Substitutions in a minibinder directed against LptC

A tyrosine on a β-strand of LptC is the most distinctive residue of the site considered here: a binder strand pairs with its backbone, and a binder helix gathers around its ring. The target is the Bacteroidota form of this periplasmic lipopolysaccharide export protein, and the binder has 63 residues.

Target sequence: MINLLKNSKQLYAAAILTGCCFLLACENDADKVKDWTKKVIMQEEATDIDSYLSQNGVMKARLKAPKMIRFYADTIYVEFPQTLHVDFYDDSTQIESRLDCRYGKYFESINKVYLRDSVVVITVKGDTLRSPDLWWDQNSKMFYTDKYAIYHGIGKQIYGGKGLTATQDLSSVIFNQPEGTVQMSQNGLPK

Starting binder sequence: MEFKFKYAYLYKNKETGTVLLVFAKKGKPKDLKKYLKDNPKFIFIDGDDQITEEEIFELLKKL

The predicted pose of the binder on its target:
């Protein structure tokens, strides 16, 4: 058995509820985090990583990548500069969707991951979402972007140039401002 | 099936309750003890070891 368990008894986690009301992820999060990465004091690298992200004992995501860099700056953030694969878990510790992209950045203090360069999400039901970038909110289990996105579901395909918000399993996908024609498949219902 | 690794890192954020448990074949933290002065829960393993996903999930429930 690994030695990781030796230190579990020293968990003196005082849950500070201050700031737990910051569920306002509708703002442009890229602008909010720019100053946080400005001054890097130290960094750590790891290669061929397989990592497990949990919160309060609940499995959230599994992240796999060839390279991971942890930056110690004004806040802690983690970079996956050479592709990233993510398995997303439901509350029953079952995978509900998978994501692949070419670059990821995890902002630890706000529990959000920024994903870019050919982002593809595929659910266990076979629905897909494609976008040039995507944010994942660990707390709300939501995806969002302000960029062009394409959703494929059973019997439908939906486009949007002004982004979307979606549940992690893509059971709810809400485009912010669809532009142009909404296409229907031959047998598709409302798009 | 067992996952084989050379290094294991445990990062815990006590304010959010978030744990990131990382298994890696390469890479060694240069100075992890400076980072964990206020929260010494970081665990570093340098060696060859194996762990199953079931064991990982059980460990994560405790962290």
């Amino acid at each position: 058995m690994i030695n990781l368990l030796k230190n579990s008894k020293q968990l003196y986690a005082a849950a500070i509820l201050t700031g737990c009301c910051f569920l306002l992820a509708c703002e442009n999060d890229a602008d909010k985090v720019k100053d946080w990465t400005k001054k890097v004091i130290m960094q750590e690298e790891a290669t061929d990583i397989d990592s497990y992200l949990s919160q309060n004992g609940v499995m959230k995501a599994r992240l796999k990548a060839p390279k991971m860099i942890r930056f110690y700056a004004d806040t802690i953030y983690v970079e996956f500069p050479q592709t990233l694969h993510v398995d997303f878990y439901d509350d029953s510790t079952q995978i509900e969707s998978r994501l692949d992209c070419r670059y990821g950045k995890y902002f630890e203090s706000i529990n959000k991951v920024y994903l870019r360069d050919s982002v593809v999400v595929i659910t266990v039901k076979g629905d897909t979402l494609r976008s040039p970038d995507l944010w994942w909110d660990q707390n709300s289990k939501m995806f969002y972007t302000d960029k062009y996105a394409i959703y494929h579901g059973i019997g439908k395909q939906i486009y949007g140039g002004k982004g979307l918000t979606a549940t992690q399993d893509l059971s709810s996908v809400i485009f912010n401002q669809p532009e142009g024609t909404v296409q229907m498949s031959q047998n598709g219902l409302p798009k | 099936m067992e996952f084989k690794f050379k290094y294991a890192y445990l990062y815990k954020n006590k304010e959010t309750g978030t744990v990131l448990l990382v298994f890696a074949k390469k890479g060694k933290p240069k100075d992890l003890k400076k980072y964990l002065k206020d929260n010494p829960k970081f665990i570093f393993i340098d060696g060859d070891d194996q762990i199953t996903e079931e064991e990982i999930f059980e460990l994560l429930k405790k962290l």

The tyrosine is target Y52. In the starting model, the binder's second strand runs beside the target from T47 to N56, its second helix covers Y52, and its first strand reaches target E44 and R70. All structures and binding outcomes below are computational predictions, not measurements. Substitutions always refer to the binder, and each design is compared with the baseline, the best design up to that point, which is initially the starting sequence.

1. Applied to the baseline, L20G/F42Y/L60I is predicted to disfavor binding. Glycine removes the second-strand side chain that rests on target L53, and helix residue 60 leaves target Y52 and S54 for M59. On the third strand, the new Y42 hydrogen-bonds to target E108 and the I76 backbone, but the binder moves and its V22 loses target I49 and S51. The lost packing may outweigh the polar gains.

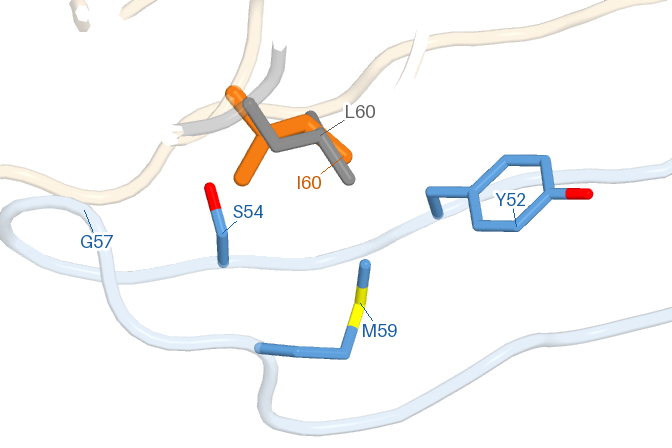
L60I beside target Y52, S54, G57 and M59, with the old side chain gray, the new one orange and target residues blue. Here and below, any dashes link polar atoms that lie close in one sampled model; the text counts only contacts that most of the models share.

2. The N13H/E53L variant is predicted to bind much less strongly than the baseline. The model cannot place it reliably, so only the old contacts are informative. Binder N13, on the first strand, merely grazes the target, whereas E53, in the second helix, hydrogen-bonds to target Y52 and forms a salt bridge with R62. Leucine can do neither, making it the likelier cause.

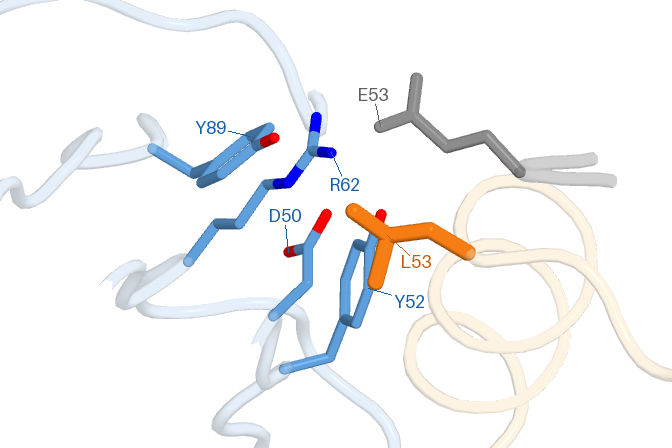
E53L, overlaid on the baseline pose, with target D50, Y52, R62 and Y89.

3. For F23V/K25V/K41R, we would expect binding far weaker than the baseline's. On the second strand, V23 preserves phenylalanine's contacts with target D50 and Y52, but V25 loses lysine's contacts with T47 and D48. Binder K26 also lets go of the T47 backbone. Loop residue R41 gains a salt bridge to target E44, apparently too little to offset the frayed strand pairing.

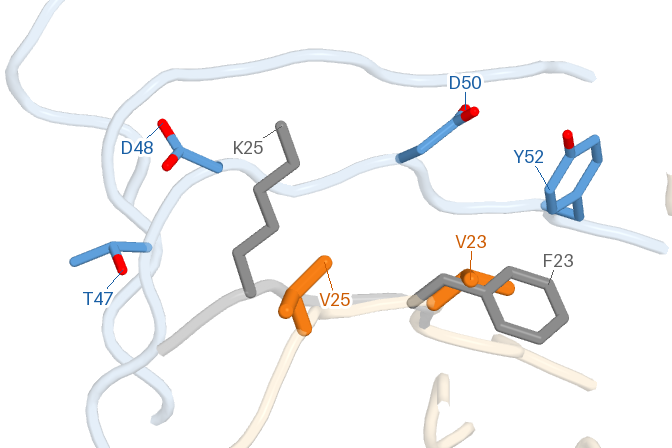
F23V and K25V with target T47, D48, D50 and Y52.

4. It seems from the model that Y11I/I43E binds much less strongly than the baseline. No dependable complex emerges. Isoleucine cannot reproduce the hydrogen bond from binder Y11 to target E44, and offers less surface to R70. Binder I43, on the third strand, has no lasting target contact, so a charge there might act through the fold.

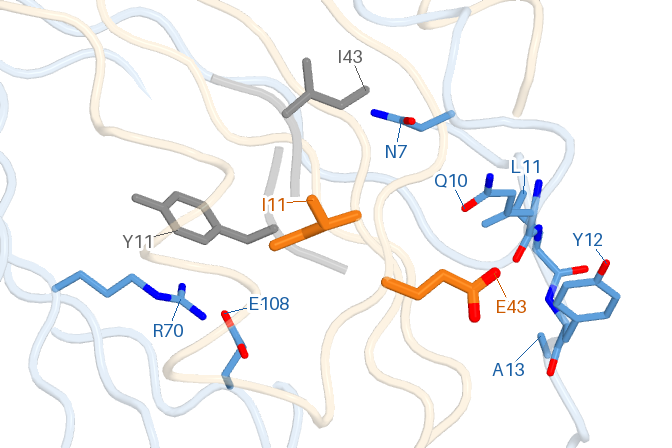
Y11I and I43E, overlaid on the baseline pose, with target residues including Q10, R70 and E108.

5. Introducing I43A/E55G is predicted to disfavor binding strongly. The binder's placement becomes uncertain, although neither original residue holds the target, so contacts do not explain the result. Alanine is a poorer strand former than isoleucine, and glycine may loosen the second helix.

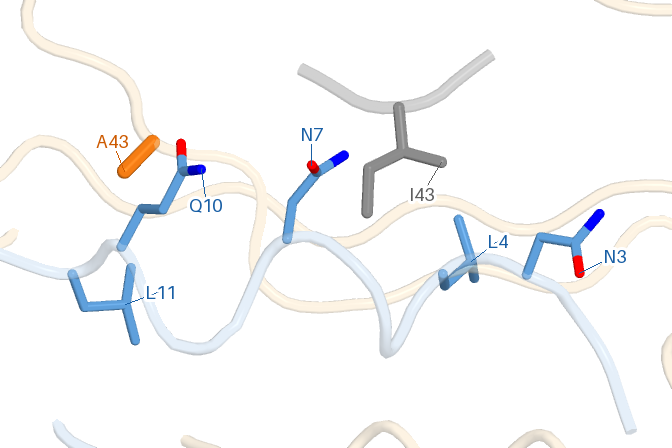
I43A, overlaid on the baseline pose, near target N3, L4, N7, Q10 and L11.

6. When K26D/G27P is assessed, its computed binding falls far below the baseline's. No reliable binding mode is found. Binder K26 ends the second strand by pairing with the target T47 backbone, and G27 just brushes E45 and A46. Aspartate might be repelled by this acidic stretch, and proline restricts the turn, but their effects are not separated here.

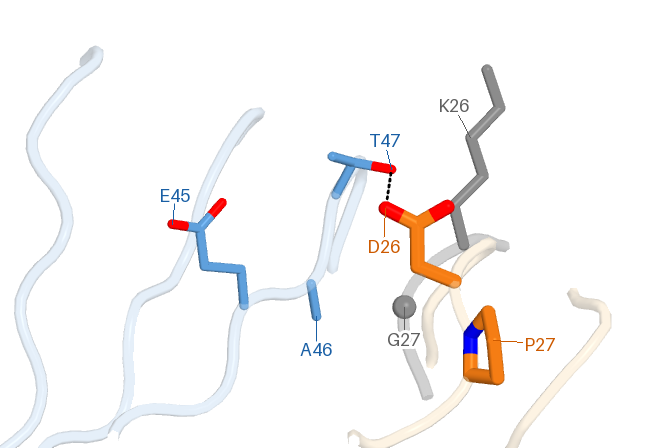
K26D and G27P with target E45, A46 and T47.

7. For E53F/E55Y, expected binding is far weaker than the baseline's. The model settles on no convincing arrangement. Phenylalanine, like leucine, cannot supply the polar bonds from binder E53 to target Y52 and R62. Position 55 has no regular target contact to lose, but the pair also strips negative charge from the helix.

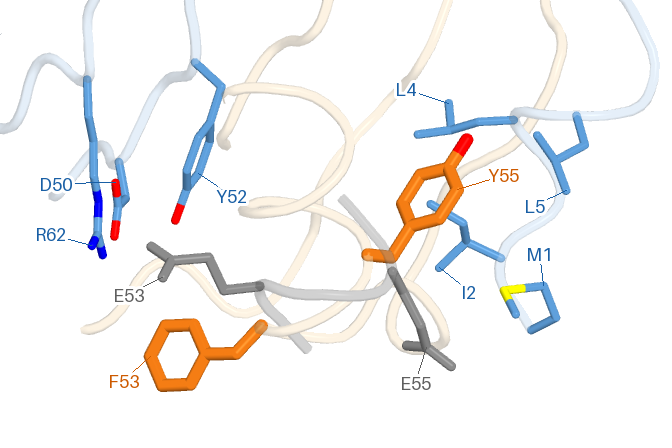
E53F and E55Y, overlaid on the baseline pose, with target residues including D50, Y52 and R62.

8. The L20F/V22P/A24G variant appears, in prediction, to bind much less strongly than the baseline. Its position on the target is unresolved. All three changes fall in the pairing strand, where L20 meets target L53, V22 meets I49, S51 and M68, and A24 makes only glancing contact. Proline lacks a backbone NH and glycine adds flexibility, so the strand itself may be disrupted.

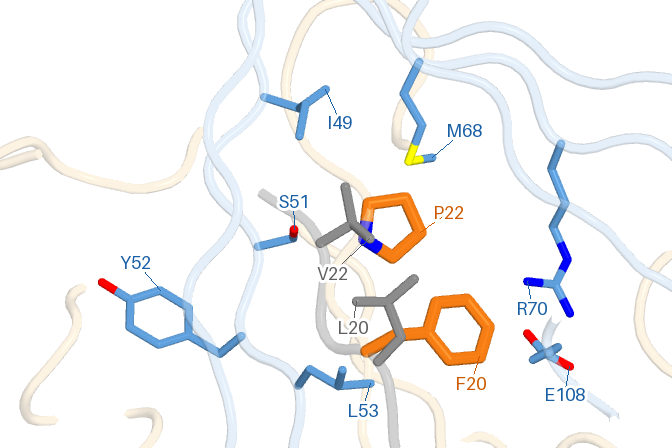
V22P and L20F, overlaid on the baseline pose, with target residues including I49, S51, L53 and M68.

9. Applied to the baseline, F3K/G27P/I43T is predicted to be roughly binding-neutral. Loop residue 3 gives up its contact with target D50, binder K26 loses its pairing with target T47, and none of the new residues engages the target consistently. These contacts seem dispensable here. The tolerated proline points toward K26D, or the combination, in design 6, while threonine may preserve a useful β-branched shape at position 43. The baseline is retained.

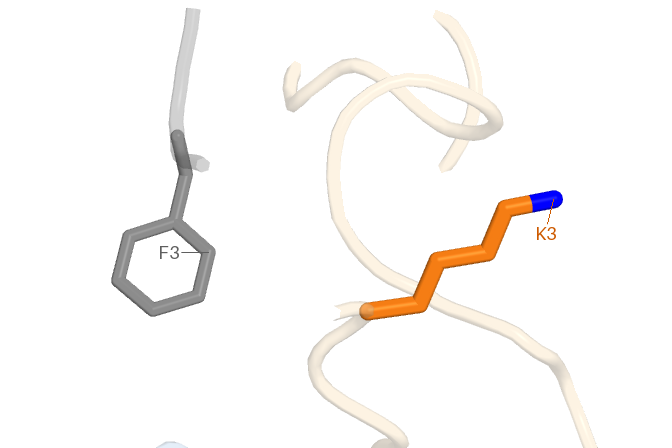
F3K, with the baseline binder overlaid on the new pose and no target residue close enough to draw.

10. The A8G/F42Y variant is predicted to bind more strongly than the baseline. Neither new residue, on the first and third strands respectively, holds the target steadily. The gains lie elsewhere: binder N13 hydrogen-bonds to target E108, and binder K30 settles against target M42. The effect thus seems indirect and cannot be assigned to either substitution. Both are carried forward into the new baseline.

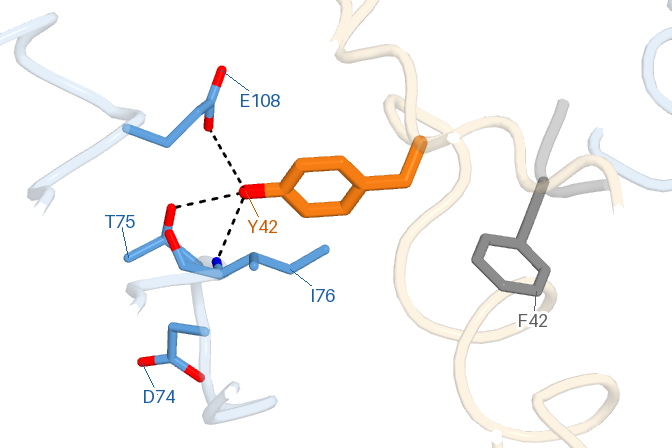
F42Y, with the previous binder overlaid on the new pose, near target D74, T75, I76 and E108.

11. For K30T/D38Y, we would expect weaker binding than the baseline's. Threonine keeps the loop's backbone bond to target E44 but lacks lysine's contacts with M42 and Q43, plausibly because it is shorter. Y38, in the first helix, finds target I41, while binder N13 loses target E108. On balance, the exchange seems unfavorable.

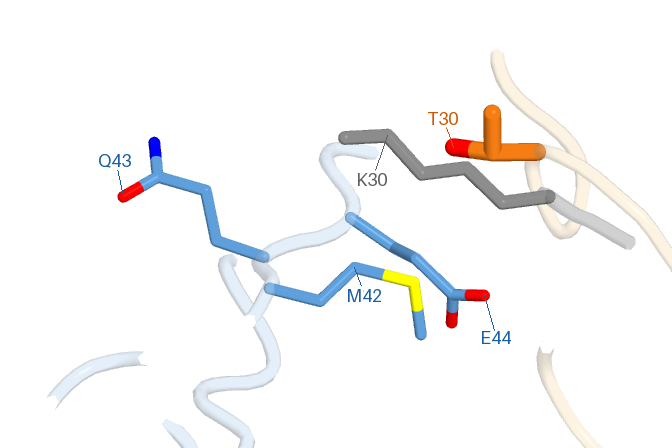
K30T with target M42, Q43 and E44.

12. It seems from the model that Y11E/D49E/E53P binds much less strongly than the baseline. Binder E11 forms a salt bridge with target R70, but gives up tyrosine's bond to E44 and sits near the like-charged E108. Proline at 53 removes the salt bridge to target R62 and may disturb the helix. Loop position 49 stays out of contact, so the other two changes are the likelier causes.

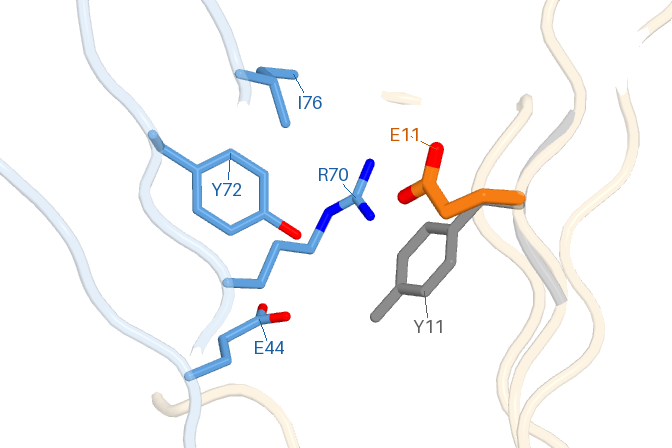
Y11E with target E44, R70, Y72 and I76.

13. Introducing Y9V/I56R is predicted to leave binding about unchanged. First-strand position 9 only skims the target before and after. In the helix, R56 still lies against target Y52, adding a hydrogen bond to it and a salt bridge to D50, but approaches the positive R62. That repulsion, with the loss of binder Y11's bond to target E44, may cancel the gains. Neither substitution is kept.

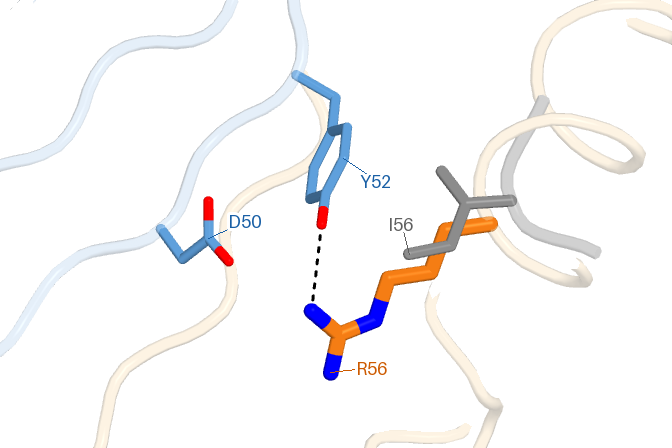
I56R with target D50 and Y52.

14. When N13K/D46Y is assessed, its predicted binding is far weaker than the baseline's. Binder K13 stays against target E108, but loses asparagine's hydrogen bond and forms no salt bridge despite the opposite charge. Third-strand position 46 remains off the interface, and binder K30 loses target M42 and E44. These losses may contribute, though they do not clearly account for so large a decline.

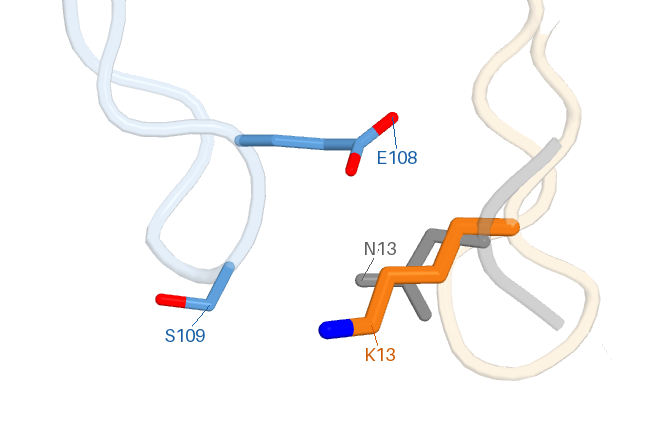
N13K with target E108 and S109.

15. For F5Y/L32I/I56V, expected binding is stronger than the baseline's. Loop residue Y5 now lies against target D48 and D50, where its hydroxyl may suit the polar surroundings, and I32 in the first helix reaches target Y72. Neither predecessor had a stable contact in the baseline. The smaller V56 maintains contact with target Y52. The added packing plausibly outweighs lost contacts with target E44 and M42, and all three substitutions enter the baseline together.

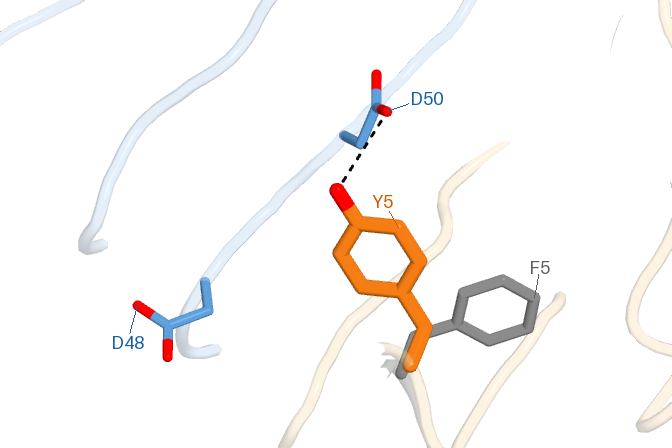
F5Y with target D48 and D50.

16. The Y9L/L63I variant appears, in prediction, to bind less strongly than the baseline. In this baseline, unlike that of design 13, binder Y9 hydrogen-bonds to target R70; leucine can only lean against it. Binder Y11 also loses its bonds to target R70 and Y72, while terminal residue 63 gives up a faint contact with G57. The weakened polar network is the more plausible cause.

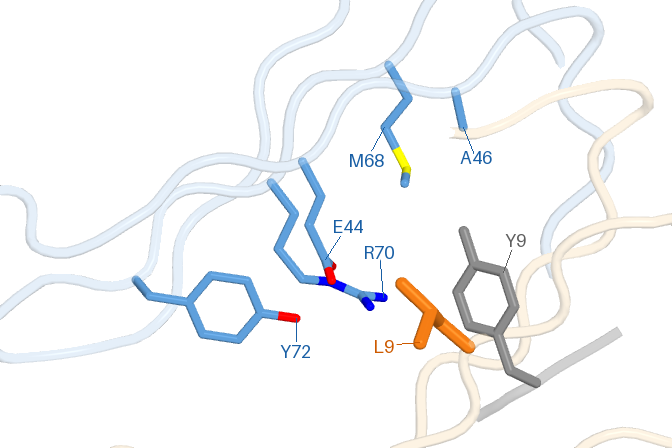
Y9L with target E44, A46, M68, R70 and Y72.

17. Applied to the baseline, G17A/L21I/L63V is predicted to disfavor binding. On the second strand, A17 and I21 keep their backbone pairing with target N56 and Y52, and V63 remains marginal. However, the binder repositions, drawing its Y5 from target D50 and its Y11 from target R70. The local contacts do not reveal which substitution causes this.

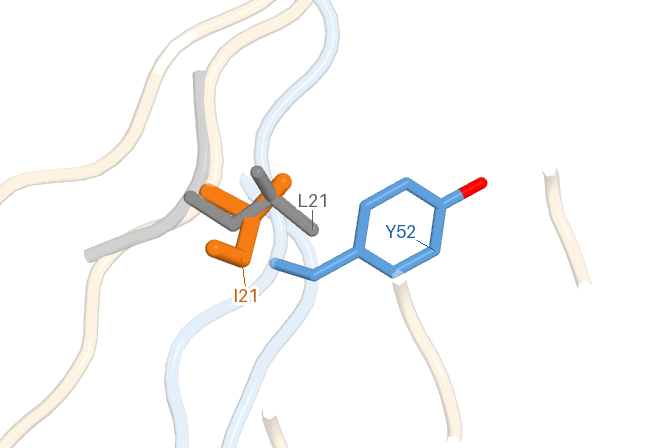
L21I with target Y52.

18. The K30R/Y42F variant is predicted to bind much less strongly than the baseline. Arginine fails to keep the loop's backbone bond to target E44. Binder Y42 by now rests on target T75 and I76 and hydrogen-bonds to the I76 backbone; phenylalanine, lacking the hydroxyl, meets Y72 instead. Binder Y5 and Y11 also lose target D50 and R70. The hydroxyl may help position the binder, although K30R could share responsibility.

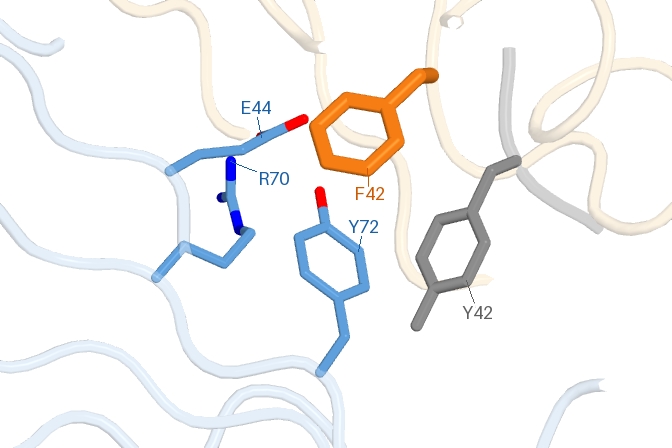
Y42F, with the baseline binder overlaid on the new pose, near target E44, R70 and Y72.

The best design overall is design 15, which carries F5Y/A8G/L32I/F42Y/I56V. Its modelled interface is confident, and it is predicted to bind far better than the starting sequence.

Final binder sequence: MEFKYKYGYLYKNKETGTVLLVFAKKGKPKDIKKYLKDNPKYIFIDGDDQITEEEVFELLKKL

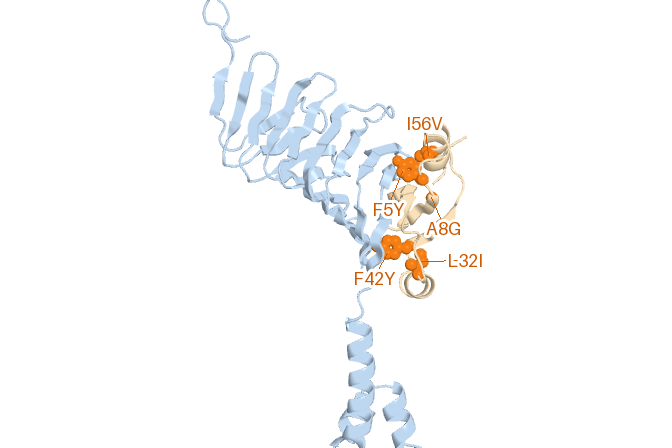
The final complex, with the target pale blue, the binder pale orange and side chains that differ from the start as orange spheres.

The predictions favor, first, an intact binder strand from position 17 to 26, paired with target T47 to N56. Hydrophobic L20 and V22 cover target L53, I49 and M68, while T18 hydrogen-bonds to target N111 and Q138. Around target Y52, they favor aromatic binder residues at 23 and 57, aliphatic ones at 56 and 60, and glutamate at 53 to pair with target R62.

Elsewhere, the favored side chains mostly combine packing with hydrogen bonding: binder Y9 and Y11 at target R70, Y35 and Y42 around target Y72 to I76, and N13 at target E108. Binder Y5 covers target D48 and D50, I32 meets target Y72, and the K30 backbone holds target E44.

The predictions argue against glycine or proline in the middle of the pairing strand, nonpolar replacements for binder E53, and replacing binder Y11, K30 or Y42. A new salt bridge is no assurance of improvement, particularly beside a like charge, and residues outside the interface may still matter. Because every design combines substitutions, these preferences for individual positions remain inferences.